Shaping an antibody interface with L-dopachrome isomerase

The methionine that begins the chain of L-dopachrome isomerase from Methylacidiphilum lies within the site considered here, a surface of loops flanked by a helix. The binder is an antibody Fv. Every structure is computed, and every effect on binding is a prediction from the modelled interface, not a measurement.

Target sequence: MPYLSIETNVSLTEREQKELVEAASRFIVEKMNKPQAYTMVSWAGVKRILFAGNEEPAAFVELRAINLPLERCGEFSREICSLLEKHCGIKAERVFINFSDVSAKLWGYNRTTFG

Starting design: VH: QVQLQQSGADLVRPGASVKLSCTASGFSITGNDMHWVKQRPEQGLEWIGRIVAKLDSVKYAPKFQDKATLTADTSSNTAYLQLSSLTSEDTAVYYCGRPFETSSWGQGTTLTVSS VL: DIVMTQSQKLMSTSVGDRVSITCKASQIISSFVAWYQQKPGQSPKPLIYLASHRHTGVPDRFTGSGSGTDFTLTINNVQSDDLADYFCLQEDSVPLTFGAGTKLELK

The two are predicted to dock like this:
Amino acid sequence: MPYLSIETNVSLTEREQKELVEAASRFIVEKMNKPQAYTMVSWAGVKRILFAGNEEPAAFVELRAINLPLERCGEFSREICSLLEKHCGIKAERVFINFSDVSAKLWGYNRTTFG
Amino acid sequence: QVQLQQSGADLVRPGASVKLSCTASGFSITGNDMHWVKQRPEQGLEWIGRIVAKLDSVKYAPKFQDKATLTADTSSNTAYLQLSSLTSEDTAVYYCGRPFETSSWGQGTTLTVSS
Amino acid sequence: DIVMTQSQKLMSTSVGDRVSITCKASQIISSFVAWYQQKPGQSPKPLIYLASHRHTGVPDRFTGSGSGTDFTLTINNVQSDDLADYFCLQEDSVPLTFGAGTKLELK
């Protein structure tokens, strides 16, 4: 069950937001081999971000998954950074990504859990 | 009511190609992973691949990479499985469906490859 | 690829019995297992998703259990209508992979 959310200080048009969300979804289903049926991607909106003492383009991404392959997170980081550079013009050095391997018992869905 | 209606039985010669269809009602194939499965007589089920129409994403099992082509026509709500260079090994029943919580499968299409 | 092993190919039973069909995954897949019933000449019928959740219309006598690598489909009070092949399917990641199946027949 992957959930990916994107916060940034870069403004996007509606079309750009849709393209970004679809690109992130494609990354998950193709690179993580996870089913689309249980995949959620969220554009978390424009935020004021101070990073390294300035407000230049930056992003914070959360990627949470059940059975997250921890040894592949370096690969996922490169893919997510490429995606943000292409769609938002954000340099990889200004992207933080938090990866979380979540227990199925802690993930609620449809009035129950995945555990 | 959810249904998946598959194309009728087909008898074809070796070396030919065939295109099997799967039309959904009660749900949109755009929002669902559409999967194809092969079952040879008195044998188990083999996963062929899946198509995510909204993301223009197709994945195949390695065995079917050079045999199968998955496509979808969202305007007719129909998924297709094309099989090329047919041999007797391709004689099987082919099922389309979606797995997971909303699991539903078509009635199957019997393909016979015979000289 | 994740291998799903159903070690029992054939099980003989009687009406009213309790039967347990097992499935083992080659790696941890949490609860991402489905169970299917298939009768001769019919498409597979979904019984269980997420290891233990019954699909709509599936009788209470079918129960799924397990997590991680070891999974069980239990049929309580077996009916003659339950005579079929039963397949597990891992749904954690593509390629999705089926067990080889377990055939349930009457003594």

Binder residues are marked HC for the heavy chain or LC for the light chain, and unmarked residues belong to the target. Numbering is sequential along each chain.

The first step changes LC aspartate 92, which forms a salt bridge with Lys34, to glycine. Introducing glycine is predicted to leave binding about the same, and the starting design remains the running best. The glycine only grazes Met1, Asn33, Lys34 and Pro35, so the salt bridge appears to contribute little.

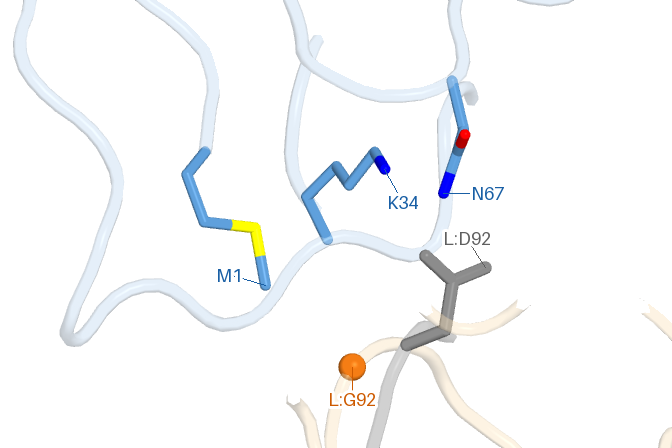
LC aspartate 92 to glycine, with the old side chain in gray, the new residue in orange and target Met1, Lys34 and Asn67 in blue. The close-ups each come from a single predicted structure, whose polar contacts are dashed; a bond that most other predictions lack is treated as absent in the text.

The second step changes HC valine 52 to isoleucine and HC glutamate 101 to leucine. The valine rests against Gln36, while the glutamate hydrogen-bonds to Tyr109, Asn110 and, through its backbone, Tyr38. The computed outcome is positive for binding, and both changes enter the running best. The isoleucine reaches Val29 as well as Gln36, and the leucine lies against Tyr109 without those hydrogen bonds. Added nonpolar contact may outweigh the lost bonds, though neither change is tested alone.

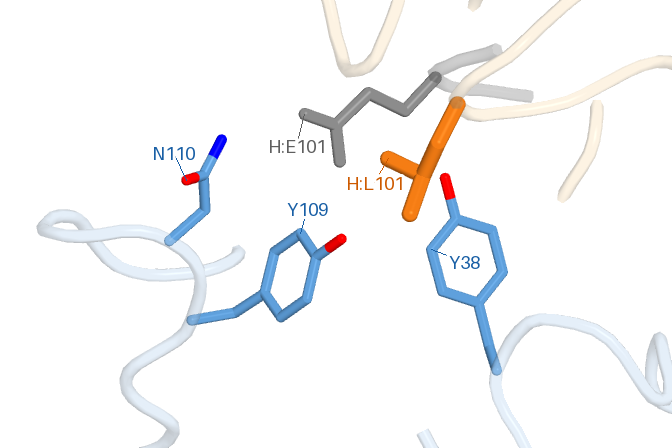
HC glutamate 101 to leucine, with target Tyr38, Tyr109 and Asn110.

Next come HC aspartate 33 to tyrosine and HC leucine 101 to tyrosine. The aspartate hydrogen-bonds to the backbone of Gln36 and Ala37 and to the Gln36 side chain; the leucine contacts Tyr109. Predicted binding is far worse than that of the running best, and the pair is dropped. No reliable complex emerges, but a bulky ring plausibly fits poorly where a small carboxylate meets the target backbone.

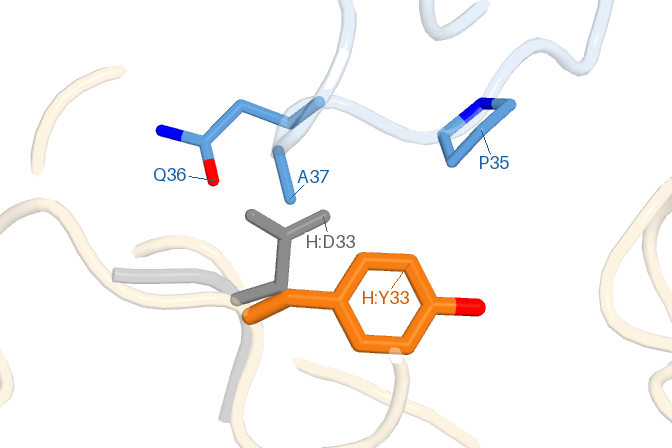
HC aspartate 33 to tyrosine, with target Pro35, Gln36 and Ala37.

The fourth step changes LC serine 30, which here brushes Ile66, Asn67, Ala104 and Phe114, to leucine. Predicted affinity falls sharply, so serine stays. The binder cannot be placed with confidence, and crowding by the larger side chain is only a possible explanation.

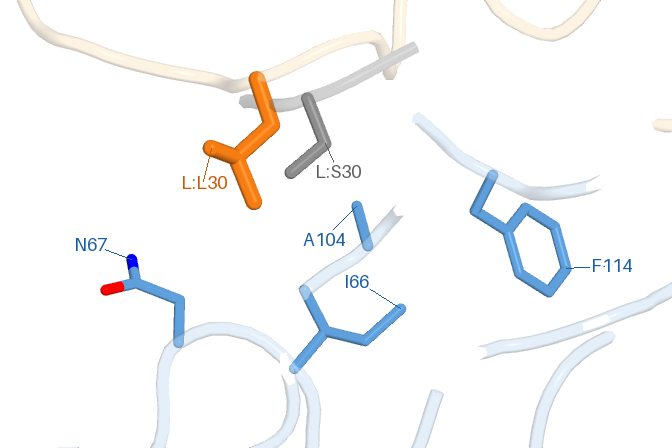
LC serine 30 to leucine, with target Ile66, Asn67, Ala104 and Phe114.

The fifth step changes HC lysine 59 to glutamate and HC phenylalanine 100 to leucine. The lysine hydrogen-bonds to Asn33 and the Glu30 backbone, and the phenylalanine covers Pro35, Ala37 and Tyr38. The interface is expected to weaken, and neither change is kept. Leucine retains the ring's partners, but glutamate merely skims Asn33. Repulsion from Glu30 or a looser fit by leucine could be responsible.

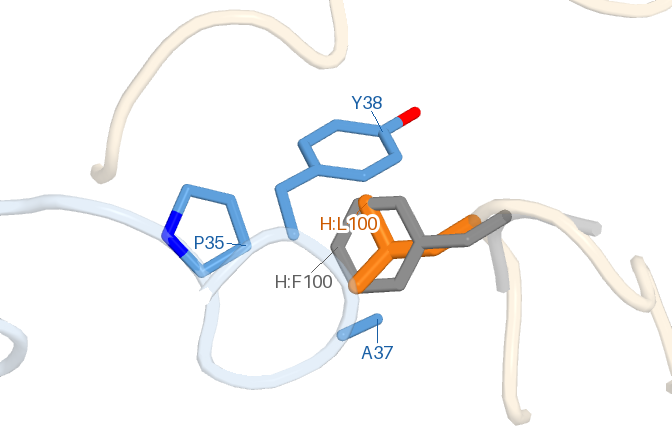
HC phenylalanine 100 to leucine, with target Pro35, Ala37 and Tyr38.

The sixth step changes HC aspartate 33, bonded to Gln36 and Ala37, to glutamate. This is predicted to raise binding, and the variant becomes the running best. Glutamate gives up the bond to the Gln36 side chain, keeps those to the target backbone and adds packing against Pro35. Its extra methylene probably lets the same charge settle more comfortably against the loop.

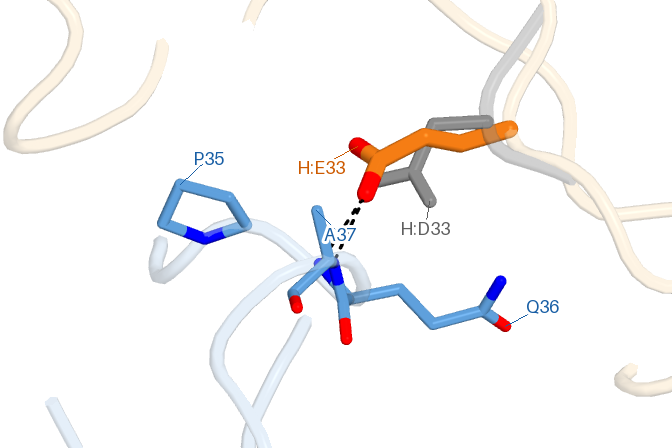
HC aspartate 33 to glutamate, with target Pro35, Gln36 and Ala37.

Along the target helix, the seventh step changes HC lysine 54 to leucine and HC serine 57 to leucine. The lysine hardly reaches Glu22, whereas the serine hydrogen-bonds to Glu30. The computed effect on binding is negative, and the running best stands. HC Leu54 remains peripheral, while HC Leu57 meets Arg26, Val29 and Glu30. Hydrogen bonds to Glu30 from HC positions 57 and 59 disappear, and the new packing may not repay them.

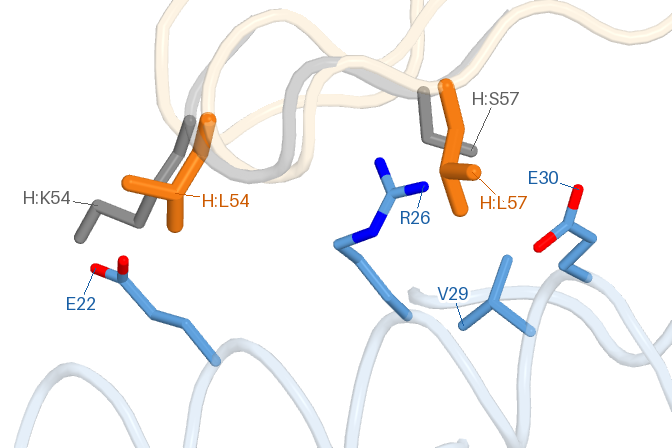
HC serine 57 to leucine and HC lysine 54 to leucine, with target Glu22, Arg26, Val29 and Glu30.

The eighth step changes HC leucine 101 to arginine and LC valine 94 to threonine. The leucine contacts Tyr109; the valine rests against Asn33 and shares a backbone hydrogen bond with it. Modelled binding is better than that of the running best, and both changes are carried forward. Arginine only brushes Tyr38 and Tyr109, and threonine keeps the backbone bond without the packing. These contacts do not explain the gain.

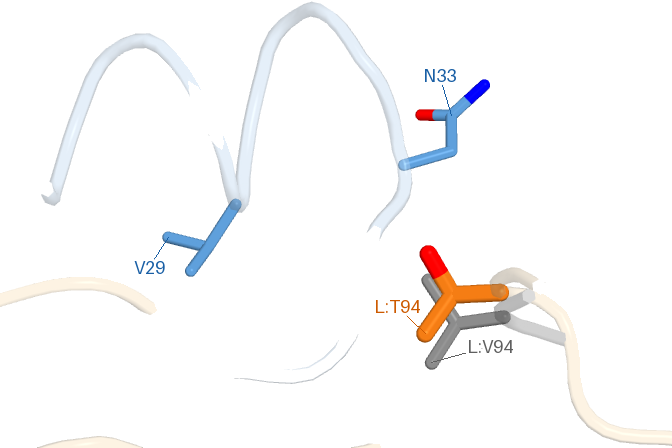
LC valine 94 to threonine, with target Val29 and Asn33.

The ninth step changes HC glutamate 33 to glutamine and LC serine 93 to threonine. The glutamate holds the loop from Pro35 to Ala37, and the serine touches Asn33. Predicted affinity drops greatly, and the pair is discarded. There is no dependable structure to inspect. A neutral amide may replace the carboxylate poorly, although the threonine could also contribute.

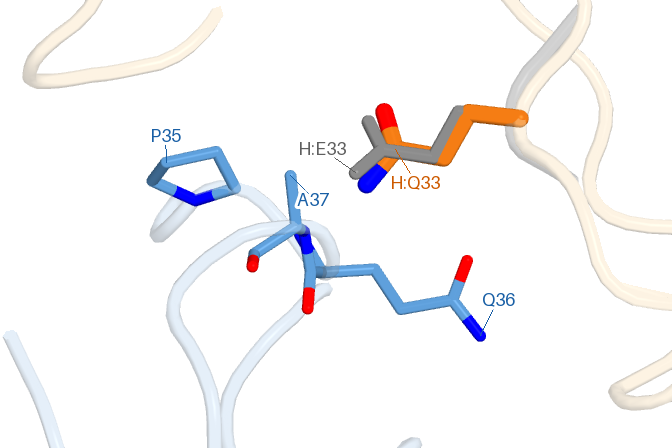
HC glutamate 33 to glutamine, with target Pro35, Gln36 and Ala37.

The tenth step changes LC phenylalanine 32 to valine and LC glutamate 91 to aspartate. The ring sits among Met1, Tyr38, Ile66 and Phe114, while the glutamate grazes Met1 and Pro35. The modelled interface becomes weaker, leaving the running best unchanged. Valine misses Ile66, aspartate grazes only Pro35, and the salt bridge to Lys34 is lost. Since that bridge seems dispensable in the first step, reduced packing is the likelier cause.

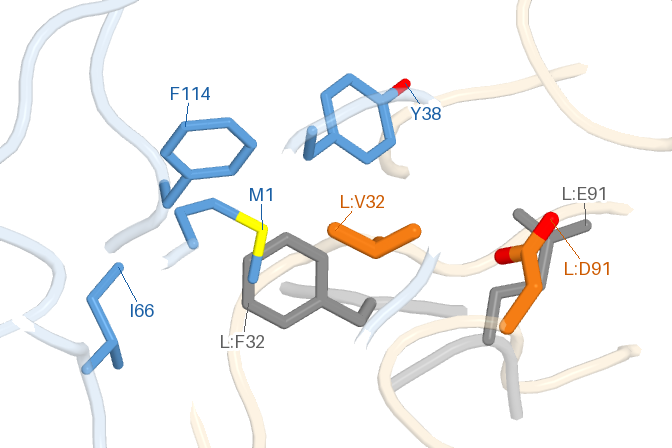
LC phenylalanine 32 to valine and LC glutamate 91 to aspartate, with target Met1, Tyr38, Ile66 and Phe114.

The eleventh step changes LC phenylalanine 32, in that same cluster, to tyrosine, and LC threonine 94, backbone-bonded to Asn33, to isoleucine. Introducing them is predicted to lower binding severely, and neither is retained. Isoleucine keeps the bond and adds packing against Asn33, but tyrosine loses Met1 and Ile66. Its hydroxyl may suit this nonpolar patch poorly, though its effect is not isolated.

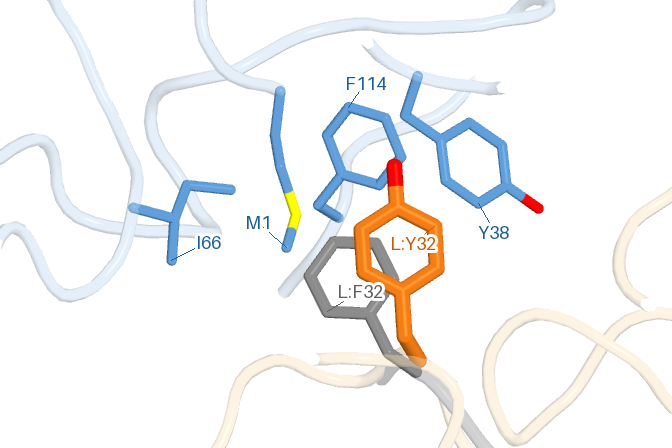
LC phenylalanine 32 to tyrosine, with target Met1, Tyr38, Ile66 and Phe114.

The twelfth step changes HC valine 58, marginally touching Glu30, to isoleucine, and LC phenylalanine 32, in the nonpolar patch, to leucine. The computed outcome is negative for binding, and the running best holds. The isoleucine makes no lasting contact, and the leucine keeps Met1, Tyr38 and Phe114 but loses Ile66. Several other contacts shift, but incomplete filling of the patch is again plausible.

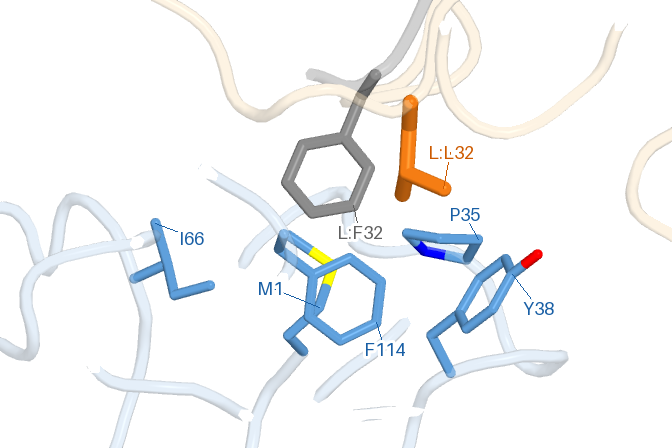
LC phenylalanine 32 to leucine, with target Met1, Pro35, Tyr38, Ile66 and Phe114.

The thirteenth step changes HC leucine 55, which lies against Glu22 and Ser25, to phenylalanine, and LC phenylalanine 32, still in its patch, to isoleucine. Predicted binding is much worse than that of the running best, and both are set aside. The new ring adds packing against Arg26, but the isoleucine misses Ile66, and HC Glu33 loses its hold on Pro35 and Ala37. Disturbing both regions may explain the size of the loss.

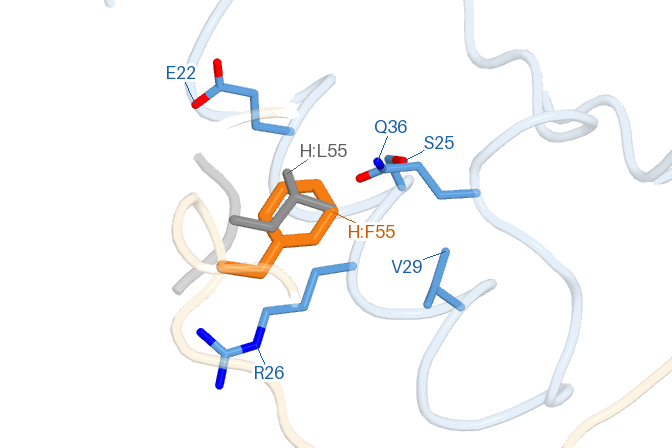
HC leucine 55 to phenylalanine, with target Glu22, Ser25, Arg26, Val29 and Gln36.

The fourteenth step changes LC serine 31 to glutamine and LC leucine 50 to phenylalanine. The serine hydrogen-bonds to the Phe114 backbone, and the leucine touches Tyr38, Tyr109 and Phe114. Computed affinity decreases, so neither is adopted. Glutamine bonds to the Gly115 backbone instead, the new ring retains only Phe114, and LC Phe32 loses Tyr38. The larger side chains may unsettle packing around the target's aromatic residues.

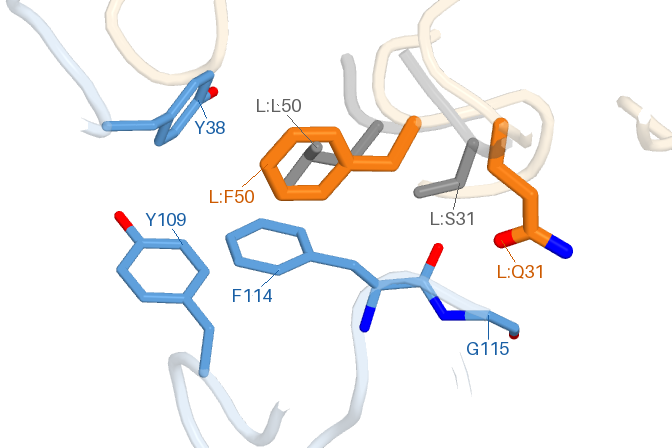
LC leucine 50 to phenylalanine and LC serine 31 to glutamine, with target Tyr38, Tyr109, Phe114 and Gly115.

The fifteenth step changes HC glutamate 33, bonded to the backbone of Gln36 and Ala37, to asparagine, and HC aspartate 56, whose backbone bonds to Arg26, to glutamate. The interface is expected to become far weaker, and the pair is rejected. No trustworthy arrangement is obtained, but as with tyrosine and glutamine, losing the carboxylate at HC position 33 is a reasonable suspect.

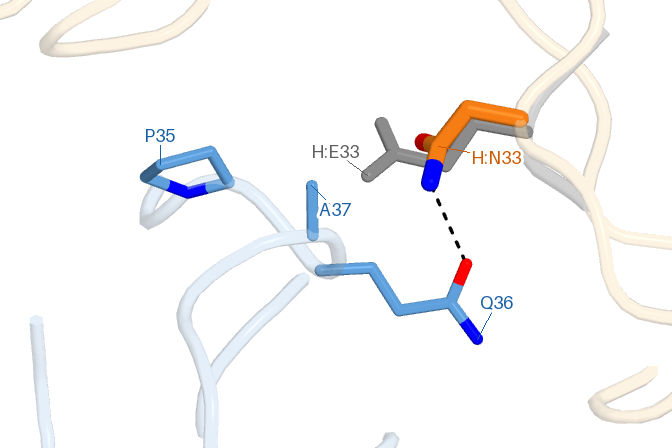
HC glutamate 33 to asparagine, with target Pro35, Gln36 and Ala37.

The overall best is the design from the eighth step. It combines HC aspartate 33 to glutamate, HC valine 52 to isoleucine, HC glutamate 101 to arginine and LC valine 94 to threonine. Its interface is confidently modelled, and its predicted binding is far better than that of the start.

Final design: VH: QVQLQQSGADLVRPGASVKLSCTASGFSITGNEMHWVKQRPEQGLEWIGRIIAKLDSVKYAPKFQDKATLTADTSSNTAYLQLSSLTSEDTAVYYCGRPFRTSSWGQGTTLTVSS VL: DIVMTQSQKLMSTSVGDRVSITCKASQIISSFVAWYQQKPGQSPKPLIYLASHRHTGVPDRFTGSGSGTDFTLTINNVQSDDLADYFCLQEDSTPLTFGAGTKLELK

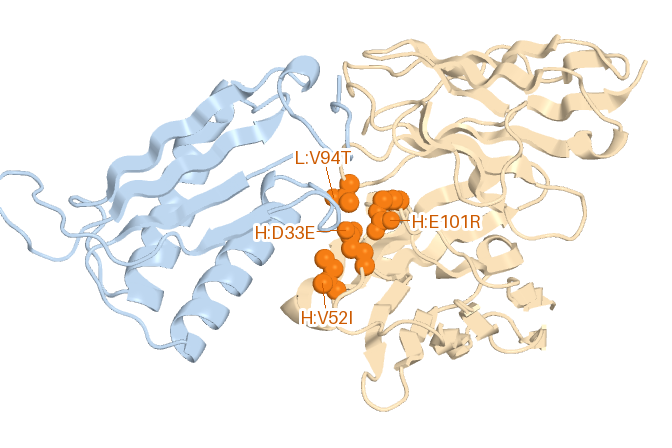
The whole final complex, with the target in pale blue, the binder in pale orange and side chains that differ from the start as orange spheres.

The predictions favor an acid at HC position 33, preferably glutamate, against the backbone of Gln36 and Ala37, with HC Ile52 and HC Phe100 packing around the same loop. They also favor LC Phe32 spanning Met1, Tyr38, Ile66 and Phe114, supported by LC Leu50. Around this core they prefer small polar serines at LC positions 30 and 31 and HC position 57, and lysine at HC position 59. HC Arg101 and LC Thr94 are favored as a pair, while the salt bridge to Lys34 appears optional. Although most of the evidence comes from paired changes, the predictions argue against neutral residues at HC position 33, aliphatic residues or tyrosine at LC position 32, and added bulk at those serines.